Mutating a minibinder against molybdenum cofactor biosynthesis protein MoaE

Our target is the molybdenum cofactor biosynthesis protein MoaE, from the TACK group.

Target sequence: MRKQANRGVHASIIKDELDVRQIVNEMISQGEEEGALVMFLGFVKGMVNGIKVMKLKFEAYEPLASNKLAEIVRQESKEVKDIRVYHRVGELKPNDPIIYIFVSAKNRHTAFETAKRVLERVKHEVPIFKLEIREDGEYWVVGDNKRVKRSKLGNDDH

Starting minibinder: DEESEEEREAKAKLARYFIRMALEIAKAILEEMGEPDDEFDELEEEFENADKDDPEELRELLRKLFELFRELRDRFERQ

The predicted pose of the binder on its target:
Amino acid sequence: MRKQANRGVHASIIKDELDVRQIVNEMISQGEEEGALVMFLGFVKGMVNGIKVMKLKFEAYEPLASNKLAEIVRQESKEVKDIRVYHRVGELKPNDPIIYIFVSAKNRHTAFETAKRVLERVKHEVPIFKLEIREDGEYWVVGDNKRVKRSKLGNDDH
Amino acid sequence: DEESEEEREAKAKLARYFIRMALEIAKAILEEMGEPDDEFDELEEEFENADKDDPEELRELLRKLFELFRELRDRFERQ
């Protein structure tokens, strides 16, 4: 009669890299009818249009960013066993992981479609701002292949 | 239950920071598209006239800016 399962939402803004193997093992161990796990890993590009990327800066408006992540995971988890979403903030260098999305589902079609939908929702709905610092300047990343050059630099270098 | 003055000031400062960032990005998108936007102009003026120490007013303005930002991104990606 009493339910003691702790099924908290696995969605957060993070600073550090994840132990991916640990997360995968946890999700697989909880499966019963599940037979597919999909991970999407976004990471920092080394070059854009032939120009070297020096670093990216990510800033999230809290607590709204965390609340939106949790809302997405809660809503999308009605169709699959387990979803986990983690997005990093701070300064990241080329090849650093940015975003982790894990989906465990009964079959591969559901796992892939859910992971894709979750990624699109995170990019569209979560207030995370991305500044790309390249050899030729600073750019706000505003779409998959859309950037606008930053007109002025801030004075927040302390 | 009741926020301290320091907590309200911190929330207002955070909201102002992100409002300025969102306005900067939105303006850059509009300039790249070569298109004026009346809602952007209204929200920019609303921020100039806002009570800078009222975190609730600033939070509501920022919510409007996030909605405009999503619309501008969608328009920009279609170009």
């Amino acid at each position: 009669m009493r339910k003691q399962a702790n099924r908290g939402v696995h969605a957060s803004i993070i600073k550090d890299e994840l132990d991916v193997r640990q997360i995968v093992n946890e999700m697989i161990s909880q499966g019963e009818e599940e037979g597919a796990l999909v991970m999407f890993l976004g990471f920092v590009k080394g070059m854009v249009n032939g120009i070297k990327v020096m670093k990216l800066k990510f800033e999230a408006y809290e607590p709204l960013a965390s609340n939106k992540l949790a809302e997405i995971v809660r809503q999308e988890s009605k169709e699959v066993k387990d979803i986990r979403v983690y997005h990093r903030v701070g300064e990241l260098k080329p090849n650093d992981p940015i975003i982790y999305i894990f989906v465990s589902a009964k079959n591969r079609h559901t796992a892939f479609e859910t992971a894709k939908r979750v990624l699109e929702r995170v990019k569209h709905e979560v207030p995370i701002f991305k500044l790309e610092i390249r050899e030729d300047g600073e750019y706000w990343v505003v779409g998959d292949n859309k950037r606008v050059k930053r007109s002025k630099l801030g004075n927040d270098d302390h | 239950d009741e926020e301290s003055e320091e907590e309200r000031e911190a929330k207002a400062k955070l909201a102002r920071y992100f409002i300025r960032m969102a306005l900067e990005i939105a303006k850059a998108i509009l300039e790249e598209m070569g298109e004026p936007d009346d809602e952007f102009d209204e929200l920019e003026e609303e921020f100039e006239n806002a009570d800078k120490d009222d975190p609730e007013e600033l939070r509501e303005l920022l919510r409007k800016l996030f909605e405009l930002f999503r619309e501008l991104r969608d328009r920009f990606e279609r170009q």

Every structure and every change in binding here comes from prediction, not from measurement.

We begin with F18H, which is predicted to bind far more weakly than the parent, our running best design. Phe18, on the binder's first helix, rests against the target's Glu59, Ala60, Tyr61 and Phe129. Histidine adds a hydrogen bond to Glu59 but lets go of Ala60 and Phe129, and the binder's Leu14 loses Tyr61. The new bond apparently cannot repay the lost nonpolar packing, and we keep phenylalanine.

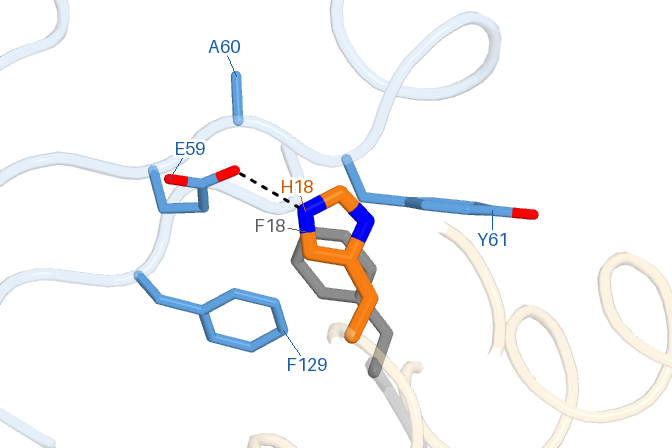
F18H beside target Glu59, Ala60, Tyr61 and Phe129, with the old side chain gray, the new one orange and the target's residues blue. Only one of the repeated predictions is pictured each time, with dashes for its possible hydrogen bonds; the text counts only contacts that most of the models share.

With R73G, the modelled interaction gets weaker. Arg73, on the binder's third helix, hydrogen-bonds to the backbone of the target's Lys123 and His124 and lies against Val142. Glycine loses those bonds and only grazes Val142. The missing bonds probably matter, though glycine can also loosen a helix. Arginine stays.

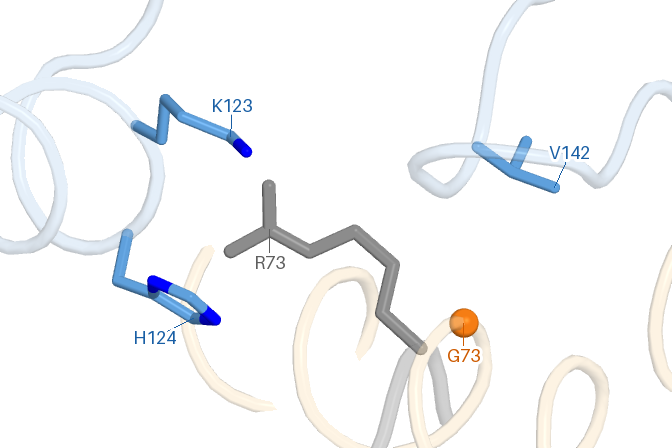
R73G with target Lys123, His124 and Val142.

I29V scores level with the parent. Both side chains, on the first helix, pack against the target's Val142 and Val148, so a slightly smaller branched residue seems sufficient. With nothing gained, the parent stands.

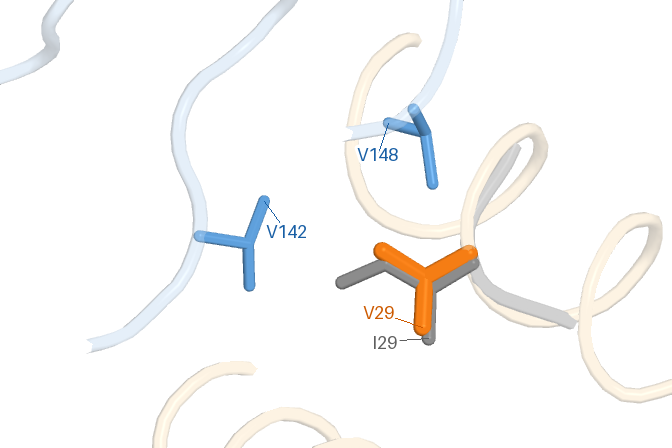
I29V with target Val142 and Val148.

The variant R20P/E32A/E44K is predicted to diminish binding sharply. Binder positions 20 and 44 have no lasting contact with the target before or after, and position 32 just brushes its Val148, so contacts don't explain the drop. Proline inside the first helix may disturb the fold, but it isn't tested alone. We discard all three.

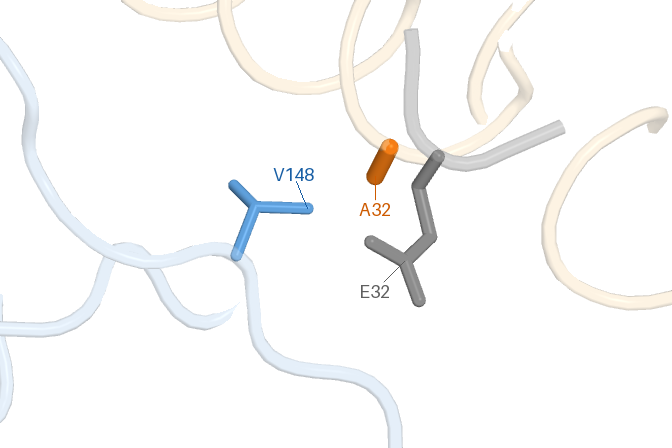
E32A with target Val148.

For R73D, predicted binding is much weaker. Aspartate scarcely reaches the target's Val142 and Gly143, and the backbone bonds vanish again. It is short and cannot donate hydrogen bonds as arginine does. Its negative charge may also be unwelcome near backbone carbonyls, which could explain why it fares worse than glycine. We leave it behind.

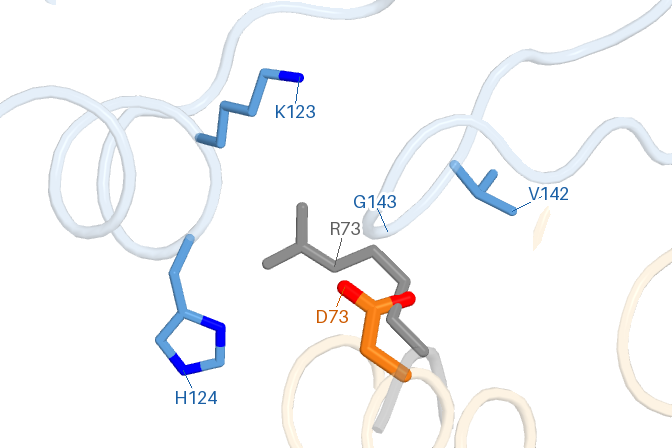
R73D with target Lys123, His124, Val142 and Gly143.

Next comes R63L/F69Y/E77N, which scores above the parent. All three sit on the third helix. Leu63 lightly touches the target's Leu64, where arginine had no stable contact, and Tyr69 settles onto Phe129, which phenylalanine only skimmed. Glu77 lay against the target's Gly143 and bonded to the backbone of Asp144, but also sat near that residue's negative charge. Asn77 instead bonds to the Val142 backbone and packs against Lys146. Less repulsion and closer packing may both help, though we can't divide the credit. This variant becomes the parent.

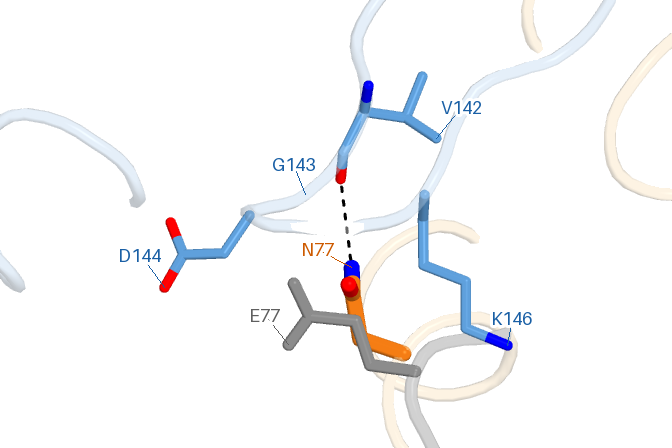
E77N with target Val142, Gly143, Asp144 and Lys146.

F18Y/E32L/F76D scores far below this parent. The complex cannot be modelled with confidence, so we can't say what the new residues touch. In the parent, Phe76 on the third helix covers the target's Val142, Lys146 and Val148, and a charged aspartate might suit that partly nonpolar surface poorly. That remains a guess with positions 18 and 32 changing too. None is kept.

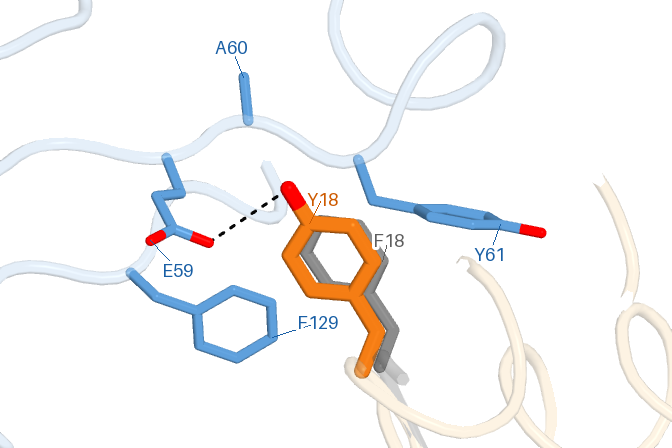
F18Y with target Glu59, Ala60, Tyr61 and Phe129.

L62F is predicted to bind more tightly. Leu62, on the third helix, packs only against the target's Tyr61, whereas phenylalanine also reaches Leu64, Pro127 and Phe129. Its neighbors adjust: the binder's Phe66 trades Tyr61 and Leu64 for Glu125 and Val126, and the binder's Arg59 picks up Leu64. The larger ring seems to fill a hydrophobic patch that leucine left partly open. This single mutation earns the credit and joins the parent.

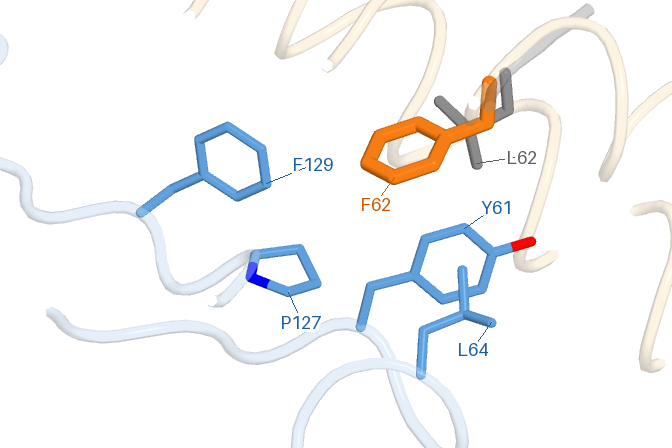
L62F with target Tyr61, Leu64, Pro127 and Phe129.

With A15G/M21R/F76L, predicted binding is essentially unchanged. Binder position 15 only skirts the target's Tyr61 either way. Arg21, on the first helix, keeps methionine's packing against Phe129 and Trp140 and forms salt bridges with Glu59 and Asp156, but comes near the target's positive Arg150. Leu76 holds Lys146 while giving up Val142 and Val148. Gains and losses may cancel, and the parent stays.

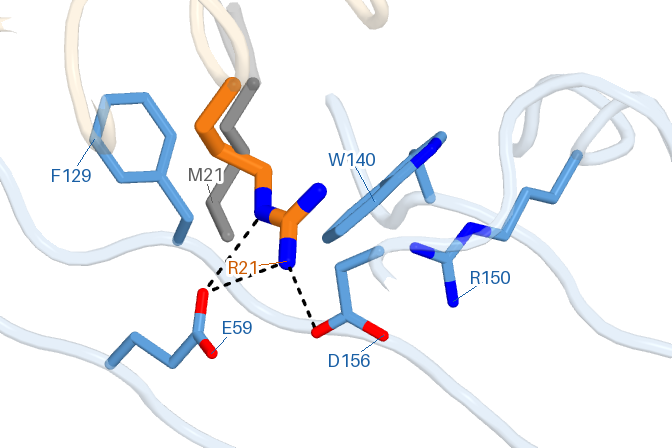
M21R with target Glu59, Phe129, Trp140, Arg150 and Asp156.

For F18M/E24S/F62V, the modelled interaction gets much weaker. Met18 and Val62 each retain only the target's Tyr61, so both leave Phe129. Ser24, on the first helix, loses glutamate's packing and hydrogen bond with Trp140 and its salt bridge to Arg150. Removing both rings is a likely cause, in line with the earlier single mutations at 18 and 62, but this variant alone can't establish that. We drop it.

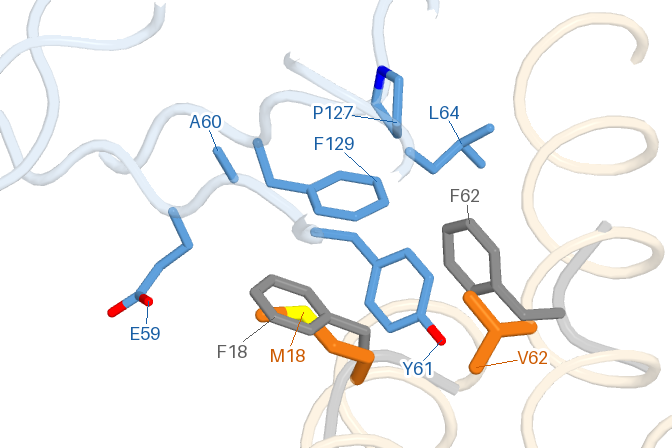
F18M and F62V with target Glu59, Ala60, Tyr61, Leu64, Pro127 and Phe129.

M21K on its own scores about the same as the parent. Like arginine, lysine lays its long carbon chain against the target's Phe129 and Trp140 and pairs its charge with Glu59. Perhaps the salt bridge only repays the cost of pulling those charges out of water. Methionine remains.

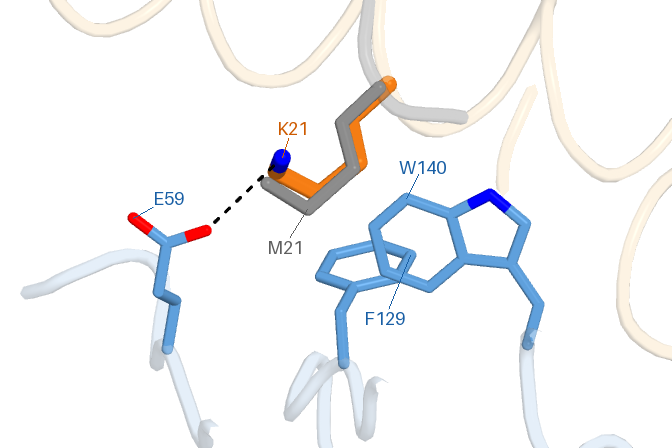
M21K with target Glu59, Phe129 and Trp140.

Now take E24S alone, which is predicted to bind about as tightly as the parent. Serine makes no sustained contact with the target, so the links to Trp140 and Arg150 look dispensable. This also points to positions 18 and 62 as the likelier source of the drop in F18M/E24S/F62V. We keep glutamate.

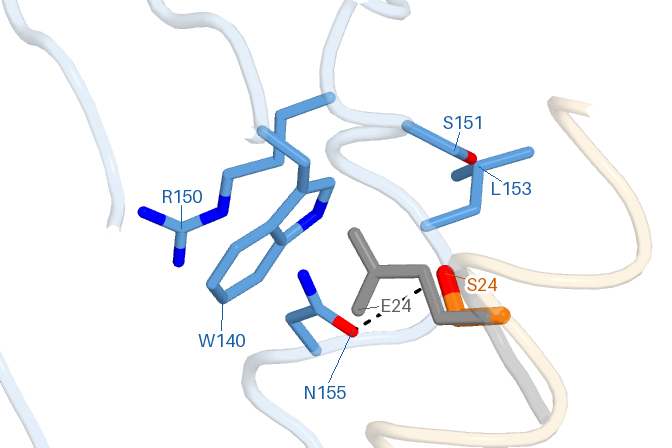
E24S with target Trp140, Arg150, Ser151, Leu153 and Asn155.

N77P leaves the modelled interaction much as it was. Proline loses the hydrogen bond to the target's Val142 backbone and hardly meets Asn145 and Lys146. Meanwhile the binder's Tyr69 gains Val142, Arg73 makes a backbone hydrogen bond with Lys146, and Phe76 gains Arg147. These may compensate, and a proline so near the chain's end has little helix to disrupt. Asparagine stays.

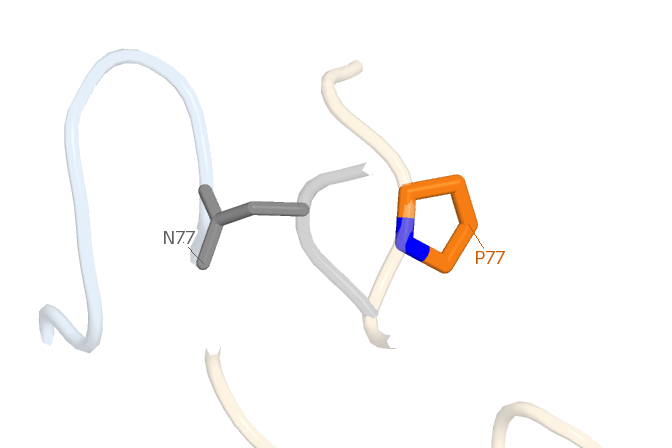
N77P, with the old binder laid onto the new pose and no target residue near enough to draw.

A15I/F18Y/R73F is predicted to diminish binding. Ile15 now packs against the target's Tyr61, and Tyr18 keeps phenylalanine's partners while adding a hydrogen bond to the Ala60 backbone. Phe73, however, keeps Val142 without bonding to Lys123 or His124. That fits the other replacements of Arg73, but the binder's Leu14 also loses Tyr61 and its Phe66 loses Phe129, so the blame is uncertain. The parent is unchanged.

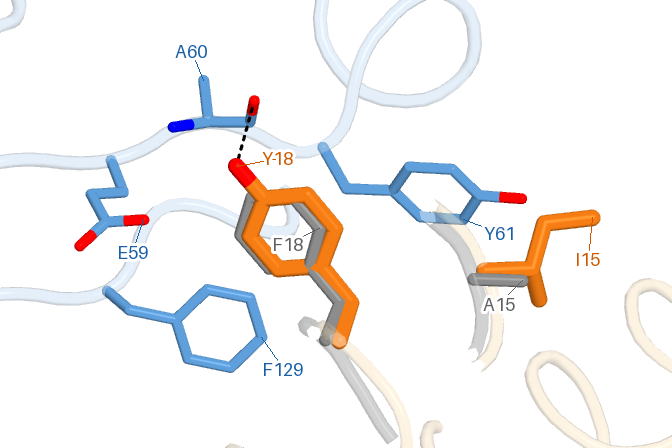
F18Y and A15I with target Glu59, Ala60, Tyr61 and Phe129.

F76I scores on a par with the parent. Isoleucine, like leucine earlier, holds the target's Lys146 and releases Val142 and Val148, while the binder's Glu32 takes up contact with Val148. A ring seems optional here, but the swap brings no advantage and isn't adopted.

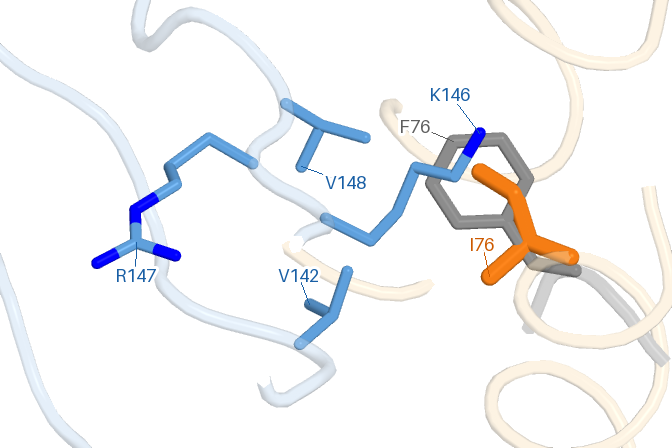
F76I with target Val142, Lys146, Arg147 and Val148.

For D1Q/E24L/A28I, predicted binding hardly moves. The binder's first residue has little contact with the target in either form. Leu24 exchanges Trp140 and Arg150 for Asp156 and His158 in the target's tail, and Ile28, on the first helix, sits on Val148 just as alanine did. Extra nonpolar bulk seems to buy little along this stretch, so we pass it over.

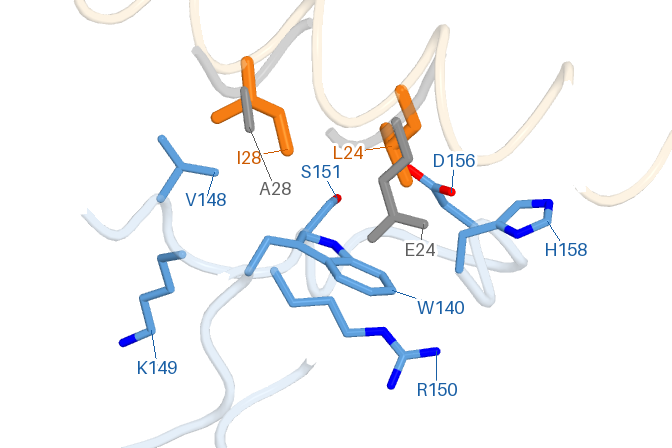
E24L and A28I with target Trp140, Val148, Lys149, Arg150, Ser151, Asp156 and His158.

Y17H is predicted to bind much like the parent. Tyr17, on the first helix, both packs against and hydrogen-bonds to the target's Glu59, and histidine keeps just the bond. The packing evidently adds little, in contrast to position 18 next door. Tyrosine is retained.

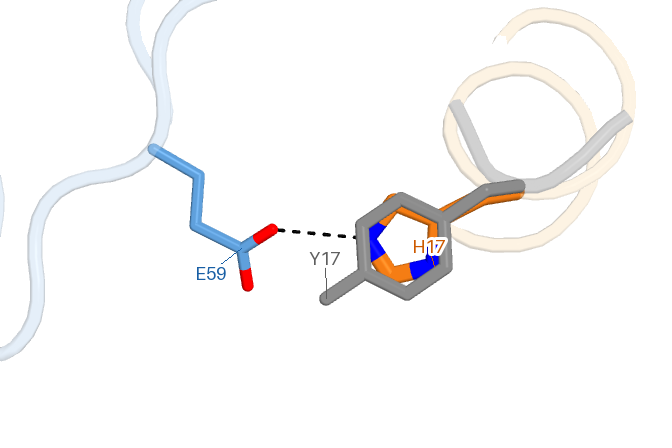
Y17H with target Glu59.

With I25F, predicted binding is weaker. Ile25, on the first helix, packs against the target's Phe129 and Trp140. Phenylalanine keeps both and adds Val142, while the binder's Glu24 loses its hydrogen bond to Trp140. Since E24S gave up that bond harmlessly, crowding by the larger ring seems a better explanation, although the contacts don't show it directly. Isoleucine stays.

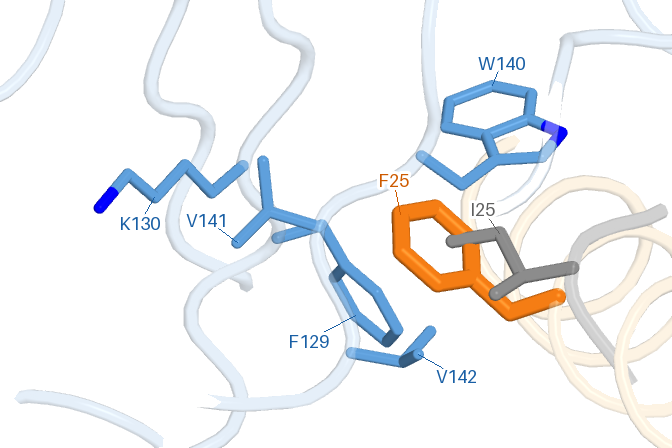
I25F with target Phe129, Lys130, Trp140, Val141 and Val142.

The best design overall therefore carries L62F/R63L/F69Y/E77N. It scores above the starting design, and its interface is modelled with confidence.

Final minibinder: DEESEEEREAKAKLARYFIRMALEIAKAILEEMGEPDDEFDELEEEFENADKDDPEELRELFLKLFELYRELRDRFNRQ

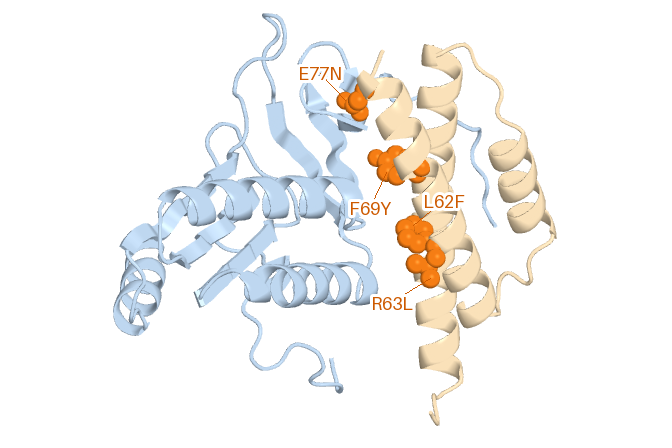
The whole final complex, with the target pale blue, the binder pale orange and the side chains that differ from the start as orange spheres.

So what does this target want? Above all, the predictions favor nonpolar rings on the surface formed by its Tyr61, Leu64, Pro127 and Phe129. That means phenylalanine at binder positions 18 and 62, flanked by Phe66, which is never varied. Beside the target's Phe129 and Trp140, they favor isoleucine over a bulkier ring at binder position 25, and accept any of methionine, lysine or arginine at 21, all long enough to pack.

They also favor arginine at binder position 73, a long hydrogen-bond donor that reaches the backbone of the target's Lys123 and His124. Leu63, Tyr69 and Asn77 are favored as a group, with an uncharged residue at 77 plausibly suiting the target's nearby Asp144. Binder positions 17, 24, 28, 29 and 76 tolerate some change, though at 76 only nonpolar replacements hold up.

The predictions argue against histidine at 18, a smaller side chain at 62, phenylalanine at 25 and the loss of Arg73, especially to an acid. Proline in the middle of the first helix and aspartate at 76 are suspect too, though each appears only alongside other mutations.